# Antibody variants against very short patch repair endonuclease

This site on bacterial very short patch repair endonuclease posed a problem of mixed chemistry. Its largely helical surface set lysine, arginine, glutamate and glutamine beside isoleucine, alanine and glycine, so an antibody had to cover nonpolar patches without stranding the polar groups around them. All structures and binding effects below were predicted computationally, and experiments might show something different.

Target sequence: MDIFTPEKRREVMQAIRGKDTTIEMMLRKKLWEKGYRYRKNYNKIVGKPDIVFPKYKIAIFCDSTFWHGYNWEEKKKRIGTNREYWIRKIEGNIERDKRINQELIAGGWIVLRFWETDIKKNLDDCIAKIEEAIQQRKSQINDG

Starting antibody Fv: VH: QVQLQESGPGLVKPSQTLSLTCSFSGFSLSTPNSVMGWIRQPSGKGLEWLAYISSDDFTAYNPSLKSRLTISKDTSKNQVSLKITSVTAADTAVYFCARVTSKGETYWGQGTLVTVSS VL: DIQMTQSTSSLSASVGDRVTITCRASQRIDFFLAWYQQKPGKAVKLLIYYASTLHSGVPSRFSGSGSGTDYTLTISSLQQEDFATYFCQQRYILPRTFGQGTKLEIK

Computed backbone of the complex, before any changes:
């Protein structure tokens, strides 16, 4: 059975166009409402994080379960159409994500990654983890 | 070949300021997405992270010690320094500097023993 | 802070043995874990980072595995030079915290 439903195909097409996704907007809107001020599309660091707090060196990624390999070993077994293409594409993304995480952490960044399903179903938990990271960083820096 | 070497006073009296220097070779402090840091280990005990400084001059400290710590770098001398004010016997430890590369590799110095004693 | 627990403080083993050292985090650290080897009078040596990536120059008998909160270091065939203290470290948040260490001693 192919795992690409019509809804999933529509989400893939939106991601190909490179526009802000619904899940990114959900996080950004909630953070803005709570008084946090961040940068989006911050190009000064590797990986193009979806939300960046430069003052605290916090980089946040909103990961599509399709593009970033959520439950990949099981999903890999279920791919039917264009199997070789999609396996190469998604495994390439997983390896790039690993490299980006290591590079950011080595540069002193806090890296947070949230699956789209967590953002949709557990937004308040995602926000709480971001708030925890901000508080941890505040305890570690001299805000002069 | 990456090399790091700590230097320090060996013996420091309580209430004084402990100053440590890490001299290094085989890489540049200007290398993006990398950090230099300090870790200490009291005799027979675990490792405790103290501070780091990034290539873009961001500094962060262990919150339990932040008020007493200052990390700095001197790119022209290939040095990173750490100061700890108001030392007590609890600050007696082997002090290590370390470099974390952009790929996540970590290189440590040999460590320098600092004893705080009256 | 994230607490790192190595439940075994010392292990006795013989050359040629397979040895496993475990490390548990108090919350998920999602592969942001490193393993170090420490011998008296020598620089601390990185063995593994990102839970399973072998550092350049480290013998292939060393391997790392785990996910979430539970991680292991395995030495597949112990050599004389492997008797040392082994530490895990989480790299997920600051402060970077270490396990208490596991001393591997000759039997």
């Amino acid at each position: 059975m192919d795992i690409f439903t019509p809804e999933k195909r529509r989400e893939v097409m939106q991601a190909i166009r490179g526009k802000d996704t619904t899940i990114e907007m959900m996080l950004r809107k909630k953070l803005w409402e709570k008084g946090y001020r961040y940068r989006k599309n911050y190009n000064k660091i590797v990986g193009k994080p979806d939300i960046v707090f430069p003052k605290y060196k916090i980089a946040i990624f909103c990961d599509s379960t399709f593009w970033h390999g959520y439950n990949w070993e099981e999903k890999k077994k279920r791919i039917g159409t264009n199997r070789e293409y999609w396996i190469r594409k998604i495994e390439g993304n997983i390896e790039r994500d690993k490299r980006i995480n290591q590079e950011l952490i080595a540069g002193g960044w806090i890296v947070l990654r949230f699956w789209e399903t967590d953002i949709k179903k557990n937004l308040d938990d995602c926000i709480a983890k971001i708030e925890e990271a901000i508080q941890q960083r505040k305890s570690q820096i001299n805000d002069g | 070949q990456v090399q790091l070497q700590e230097s320090g006073p060996g013996l420091v009296k309580p209430s004084q300021t402990l100053s440590l220097t890490c001299s290094f070779s085989g890489f540049s402090l200007s290398t993006p997405n990398s950090v230099m840091g300090w870790i200490r280990q009291p005799s027979g005990k675990g490792l405790e992270w103290l501070a780091y400084i990034s290539s873009d001059d961001f500094t962060a400290y262990n919150p339990s010690l932040k008020s007493r710590l200052t990390i700095s770098k001197d790119t022209s001398k290939n040095q990173v320094s750490l100061k700890i004010t108001s030392v007590t016997a609890a600050d007696t430890a082997v002090y290590f500097c370390a470099r974390v590369t952009s790929k996540g590799e970590t290189y440590w110095g040999q460590g320098t023993l600092v004893t705080v004693s009256s | 802070d994230i607490q790192m627990t190595q439940s075994t403080s010392s292990l006795s083993a013989s050359v040629g043995d397979r040895v496993t050292i475990t490390c548990r985090a108090s919350q998920r650290i999602d592969f942001f874990l490193a393993w170090y080897q420490q011998k008296p009078g020598k620089a601390v040596k990185l063995l593994i980072y990102y839970a399973s990536t072998l550092h350049s120059g480290v013998p292939s008998r060393f391997s790392g595995s785990g996910s979430g909160t539970d991680y292991t270091l395995t030495i597949s065939s112990l050599q004389q030079e492997d008797f040392a203290t082994y530490f895990c470290q989480q790299r997920y948040i600051l402060p970077r915290t270490f396990g208490q260490g596991t001393k591997l001693e000759i039997k």

Residues are numbered sequentially along each chain, not by an antibody convention.

## Design 1: heavy N33R, heavy Y61N, light R96N

Heavy N33 grazed target E103, A106 and G107, and light R96 grazed target I105. Heavy Y61 shared a backbone hydrogen bond with target Q140 and rested against N142.

The variant ranked lower than the start, which remained the running best. Heavy R33 reached target V46, heavy N61 kept only the backbone bond, and light N96 had no stable partner. Packing around target Q140 also thinned, possibly contributing to the decline.

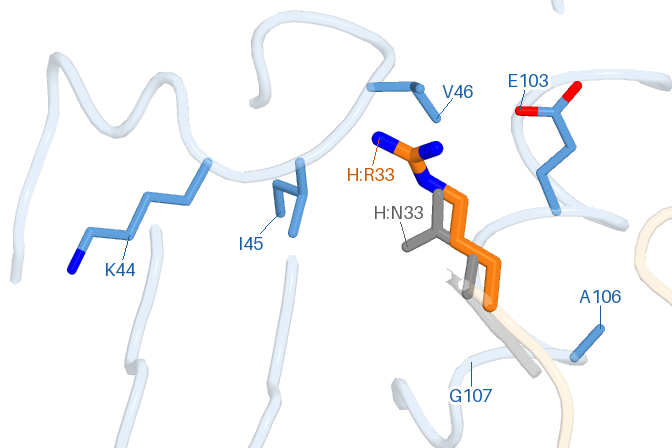
Heavy N33R near target V46, E103, A106 and G107, with the old side chain gray, the new one orange and target residues blue. Each close-up shows one of several predicted models, with close polar atoms joined by dashes; the text follows the consensus of the predictions, so the two can differ.

## Design 2: heavy T59P, heavy S102I

Both original residues made marginal contacts, heavy T59 with target Q140 and I141, and heavy S102 with target Q102, E103 and A106.

Predicted affinity was far lower, and the pair was dropped. The antibody could not be placed reliably. Proline may have distorted CDR-H2, or isoleucine may have crowded CDR-H3.

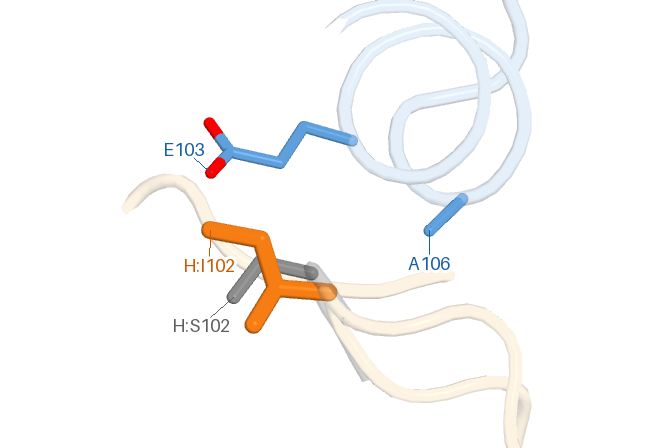
Heavy S102I with target E103 and A106.

## Design 3: heavy Y52Q, heavy T101M, light Y92W

Heavy Y52 lay against target G108 and hydrogen-bonded to its backbone and to target R137. Heavy T101 skimmed target A106, and light Y92 skimmed target V111 and L112.

This design ranked far lower and was set aside, with no dependable binding geometry. Losing a tyrosine that supplied both packing and hydrogen bonds was a plausible cause, although that mutation was not isolated.

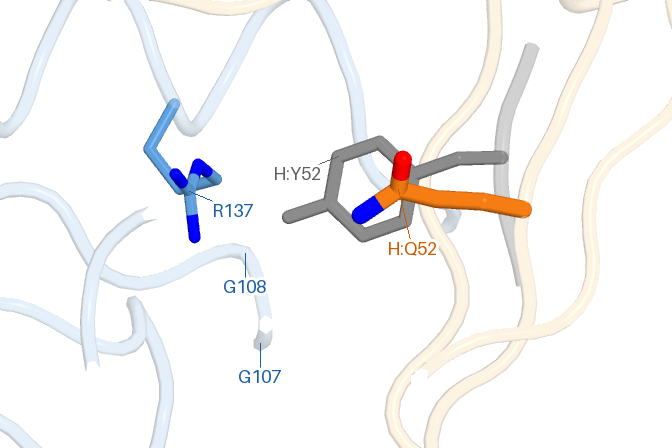
Heavy Y52Q with target G107, G108 and R137.

## Design 4: heavy D56Y

Heavy D56, in CDR-H2, formed a salt bridge with target K57.

With tyrosine there, the modelled interaction got much weaker, so aspartate stayed. The antibody's placement became uncertain. A bulky, neutral ring probably could not substitute for a compact carboxylate facing lysine.

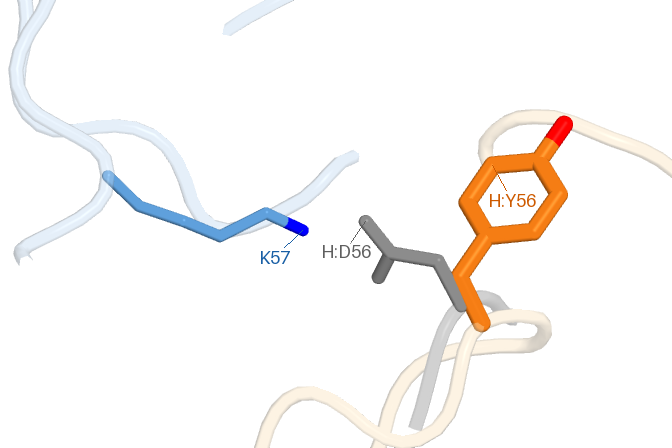
Heavy D56Y beside target K57, with the variant laid onto the earlier design's pose.

## Design 5: light P95L

Light P95, in CDR-L3, made only glancing contact with target Q136 and Q140.

The leucine variant ranked higher and became the running best. Light L95 itself merely brushed target Q140, but light R96 now packed against target I105, while light L94 lost its packing against target Q140. Replacing the rigid proline may have let the loop settle differently.

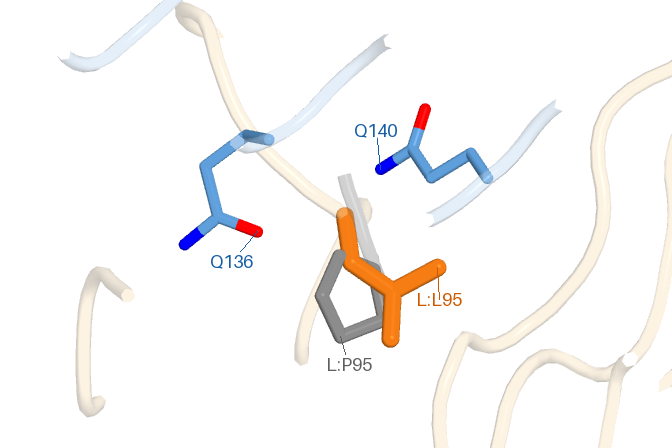
Light P95L with target Q136 and Q140.

## Design 6: light R96F

In the running best, light R96 leaned on target I105 and hydrogen-bonded to its backbone.

Predicted affinity was higher with phenylalanine, which was carried forward. The ring kept the packing without the hydrogen bond, and light L94 gained contact with target G108. A nonpolar ring likely suited the isoleucine better than a charge that is costly to shield from water.

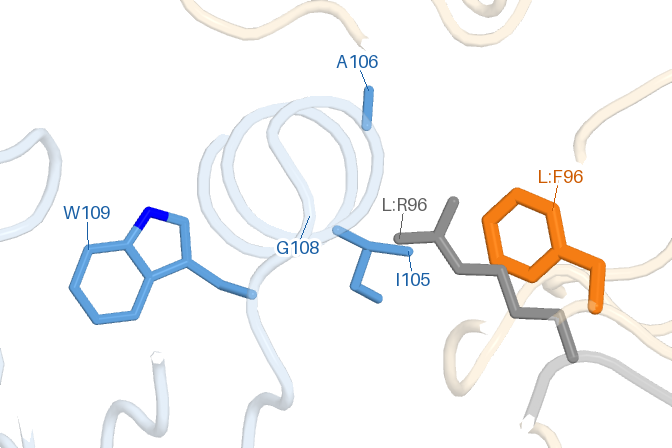
Light R96F with target I105, A106, G108 and W109.

## Design 7: light L95I

Light L95 had only a faint contact with target Q140.

Its isomer ranked about the same, and leucine was retained. Light I95 met target I105, while heavy V35 and S102 gained packing against target A106 and E103, respectively. However, heavy N33 lost its packing against target E103, and light L94 lost its contact with target G108 and its bond to Q140. Gains and losses apparently cancelled.

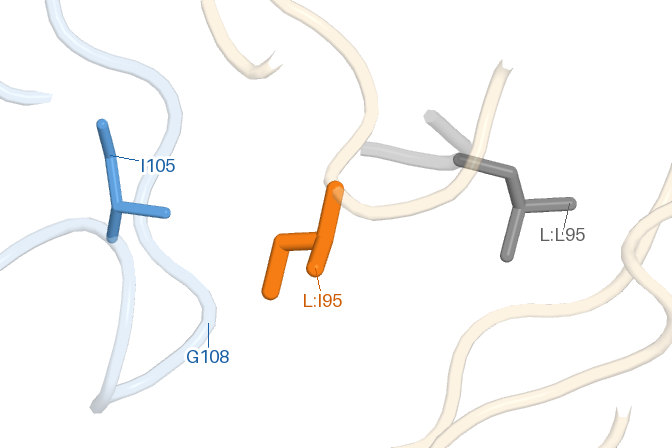
Light L95I near target I105 and G108, with the old binder laid onto the new pose.

## Design 8: heavy S102R, light L95F

Heavy S102 sat at the fringe of target Q102, E103 and A106, and light L95 at the fringe of target Q140.

The modelled interaction got much weaker, and neither mutation was kept. Yet heavy R102 engaged target E103 through a salt bridge, a backbone hydrogen bond and packing, and light F95 rested on target Q140. Heavy N33 lost its packing against target E103, but the contacts did not explain so large a fall.

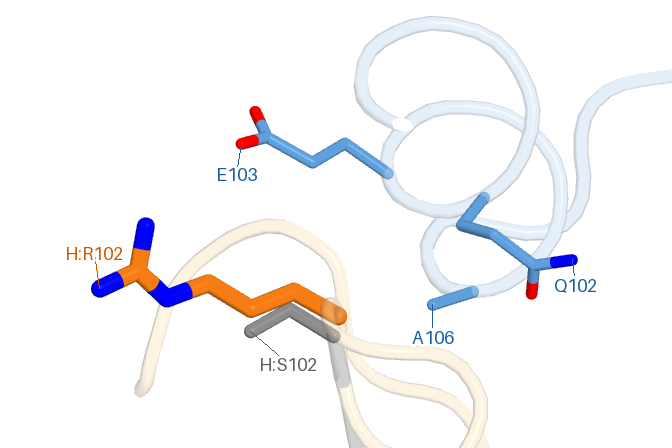
Heavy S102R with target Q102, E103 and A106.

## Design 9: heavy V35M, light L94F

Heavy V35, in CDR-H1, shared a backbone hydrogen bond with target A106 and lay against G107. Light L94 contacted target G108 and bonded through its own backbone to target Q140.

The pair ranked higher and became the running best. Heavy M35 kept the backbone bond and packed against target A106, whereas light F94 only brushed target Q136, R137 and Q140. Flexible methionine may have covered the small alanine well, but neither mutation could be credited alone.

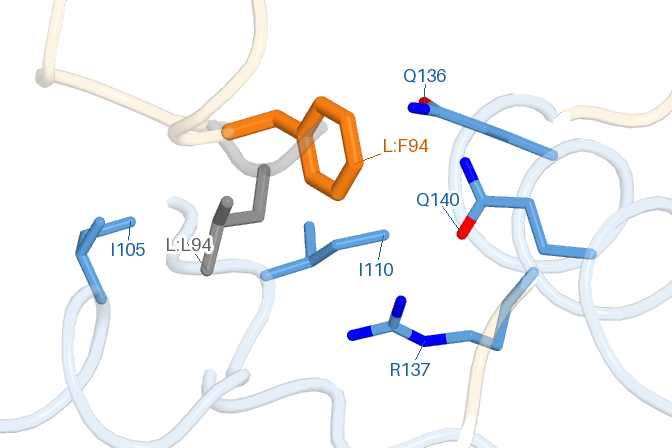
Light L94F near target Q136, R137 and Q140, with the old binder laid onto the new pose.

## Design 10: heavy N33K, heavy F58W, light Y50N

Heavy N33 rested on target E103, heavy F58 nestled among target Y56, K57, R137 and I141, and light Y50 covered target K98 and Q102.

Predicted affinity was lower, leaving the running best unchanged. Heavy W58 kept the same partners and added a hydrogen bond to the target K55 backbone. Heavy K33 only grazed target K44 and A106, and light N50 scarcely reached target Q102. Lost packing at those positions may have outweighed the added bond.

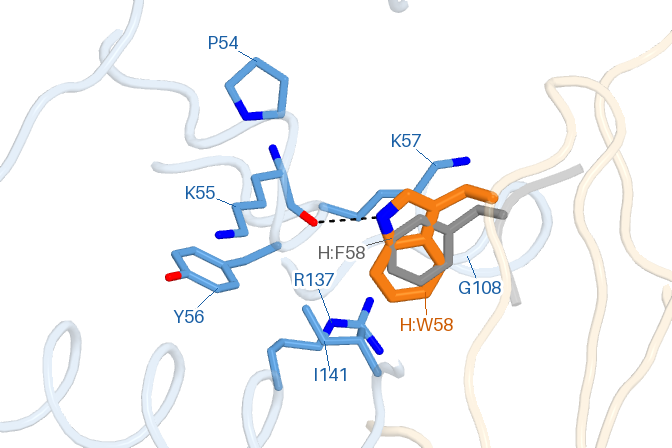
Heavy F58W with target K55, Y56, K57, R137 and I141.

## Design 11: heavy S34V, heavy S102I

Heavy S34 lightly touched target A106 and G107, as heavy S102 did target Q102, E103 and A106.

The variant ranked far lower and was discarded. Heavy V34 stayed marginal, and heavy I102 pressed against target E103 and A106. Hydrogen bonds appeared from heavy N33 to target E103 and from light F94 to target Q140, but heavy M35 lost its packing against target A106. The branched replacements may have crowded this helix face.

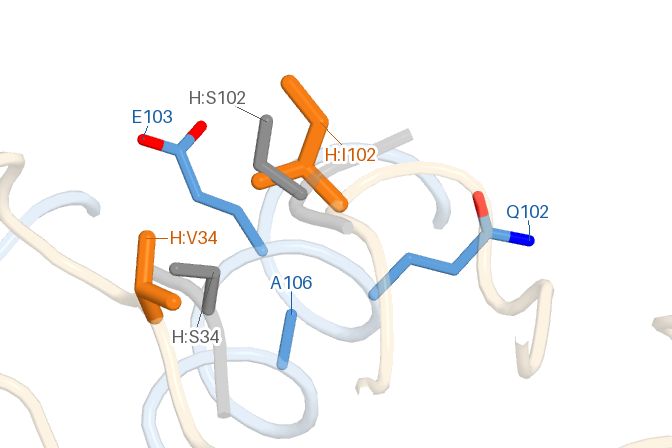
Heavy S102I and S34V with target Q102, E103 and A106.

## Design 12: heavy F58D, light F94Y

Heavy F58 lay against target Y56, K57, R137 and I141, while light F94 skimmed target Q136, R137 and Q140.

The modelled interaction got far weaker, so both phenylalanines stayed. The antibody adopted a different pose, with heavy D58 against target Y85 and light Y94 just reaching target T81 and W86. Exchanging a well-packed ring for a small charged group may have removed an anchor, though the light mutation could also have contributed.

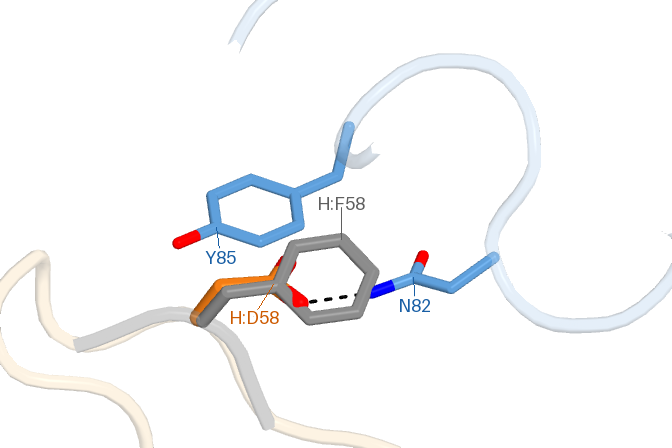
Heavy F58D near target N82 and Y85, with the old binder laid onto the new pose.

## Design 13: light Y92S

Light Y92 made slight contact with target I105 and V111.

Predicted affinity was essentially unchanged, and the running best stood. Light S92 still brushed target I105, suggesting that the ring had contributed little.

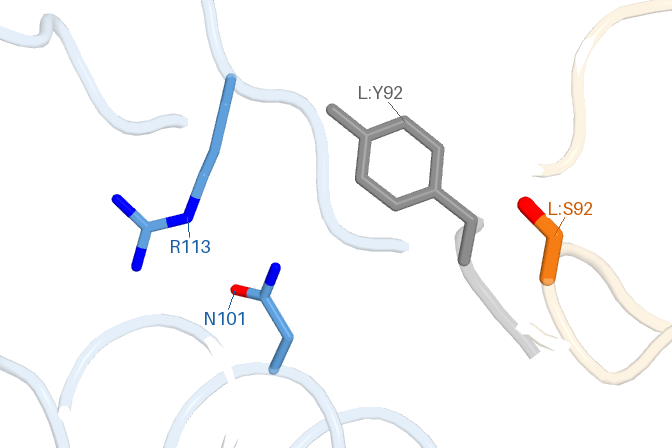
Light Y92S with target N101 and R113.

## Design 14: heavy S54K

Heavy S54, in CDR-H2, hydrogen-bonded to target K57.

Lysine ranked far lower and was not kept. The pose shifted, bringing heavy K54 against target G80, and heavy M35 and V100 lost their hold on target A106. A long, positive side chain beside target K57 probably introduced repulsion or crowding in place of the hydrogen bond.

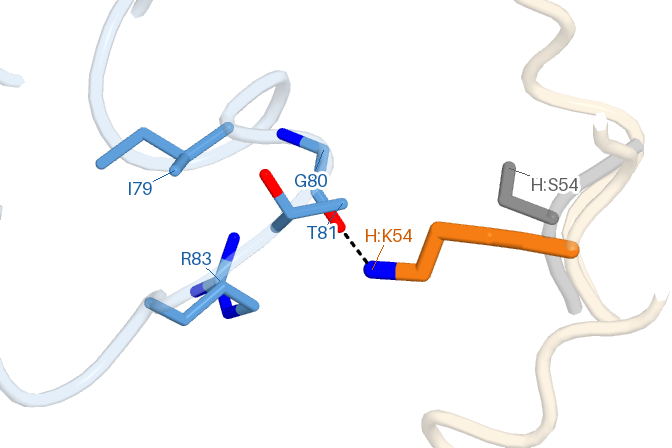
Heavy S54K near target I79, G80, T81 and R83, with the old binder laid onto the new pose.

## Design 15: heavy T59I, light H55F, light Y92L

Heavy T59 grazed target I141, light H55 had no consistent target contact, and light Y92 skimmed target I105 and V111.

The modelled interaction got stronger, and all three mutations were kept. Heavy I59 only brushed target Q140 and I141, light L92 brushed target I105, and light F55 still lacked a partner. Elsewhere, light F32 gained packing against target Q102, and the light F94 backbone bonded to target Q136 and Q140. The benefit may therefore have been indirect, and it could not be assigned to one mutation.

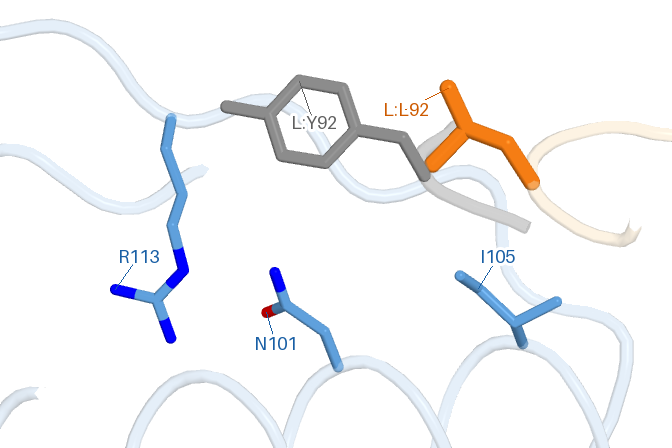
Light Y92L with target N101, I105 and R113.

## The overall best

Design 15 was the overall best and ranked far higher than the start, with a confidently predicted interface. It carried heavy V35M and T59I, and light H55F, Y92L, L94F, P95L and R96F.

Final sequence: VH: QVQLQESGPGLVKPSQTLSLTCSFSGFSLSTPNSMMGWIRQPSGKGLEWLAYISSDDFIAYNPSLKSRLTISKDTSKNQVSLKITSVTAADTAVYFCARVTSKGETYWGQGTLVTVSS VL: DIQMTQSTSSLSASVGDRVTITCRASQRIDFFLAWYQQKPGKAVKLLIYYASTLFSGVPSRFSGSGSGTDYTLTISSLQQEDFATYFCQQRLIFLFTFGQGTKLEIK

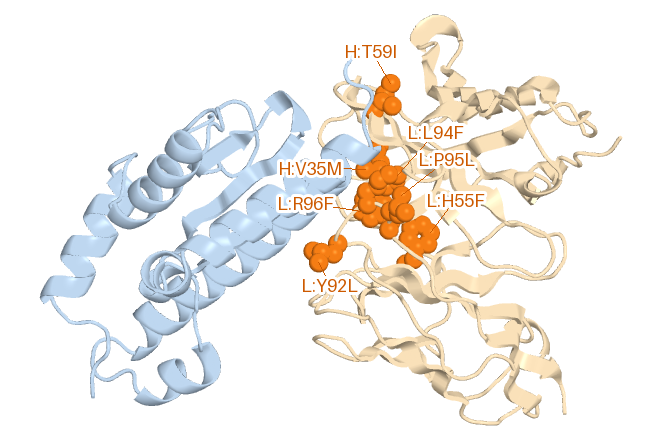
The whole final complex, with the target pale blue, the binder pale orange and side chains that differ from the start as orange spheres.

## What this target wants from a binder

The predictions favored a CDR-H2 matched to target K57, with a small hydrogen-bonding residue at heavy 54 and a carboxylate at heavy 56. Single mutations at either sharply lowered predicted affinity. Aromatic residues also appeared to carry the interface, heavy Y52 at target G108 and R137, and heavy F58 among target Y56, K57, R137 and I141, though both were changed only in combinations. Heavy Y61, P63 and K66 held the target segment from K138 to I141, partly through its backbone.

Around target I105 and A106, the predictions favored selective nonpolar packing: phenylalanine over arginine at light 96 and, less certainly, methionine at heavy 35. Light 95 did better with leucine than proline and accepted isoleucine, while light 92 needed no ring.

The predictions argued against lysine at heavy 54, tyrosine at heavy 56 and, more tentatively, removing the rings at heavy 52 and 58. Every design that enlarged heavy S102 also ranked far lower, always alongside another mutation. Added contacts, even a salt bridge, did not guarantee higher predicted affinity.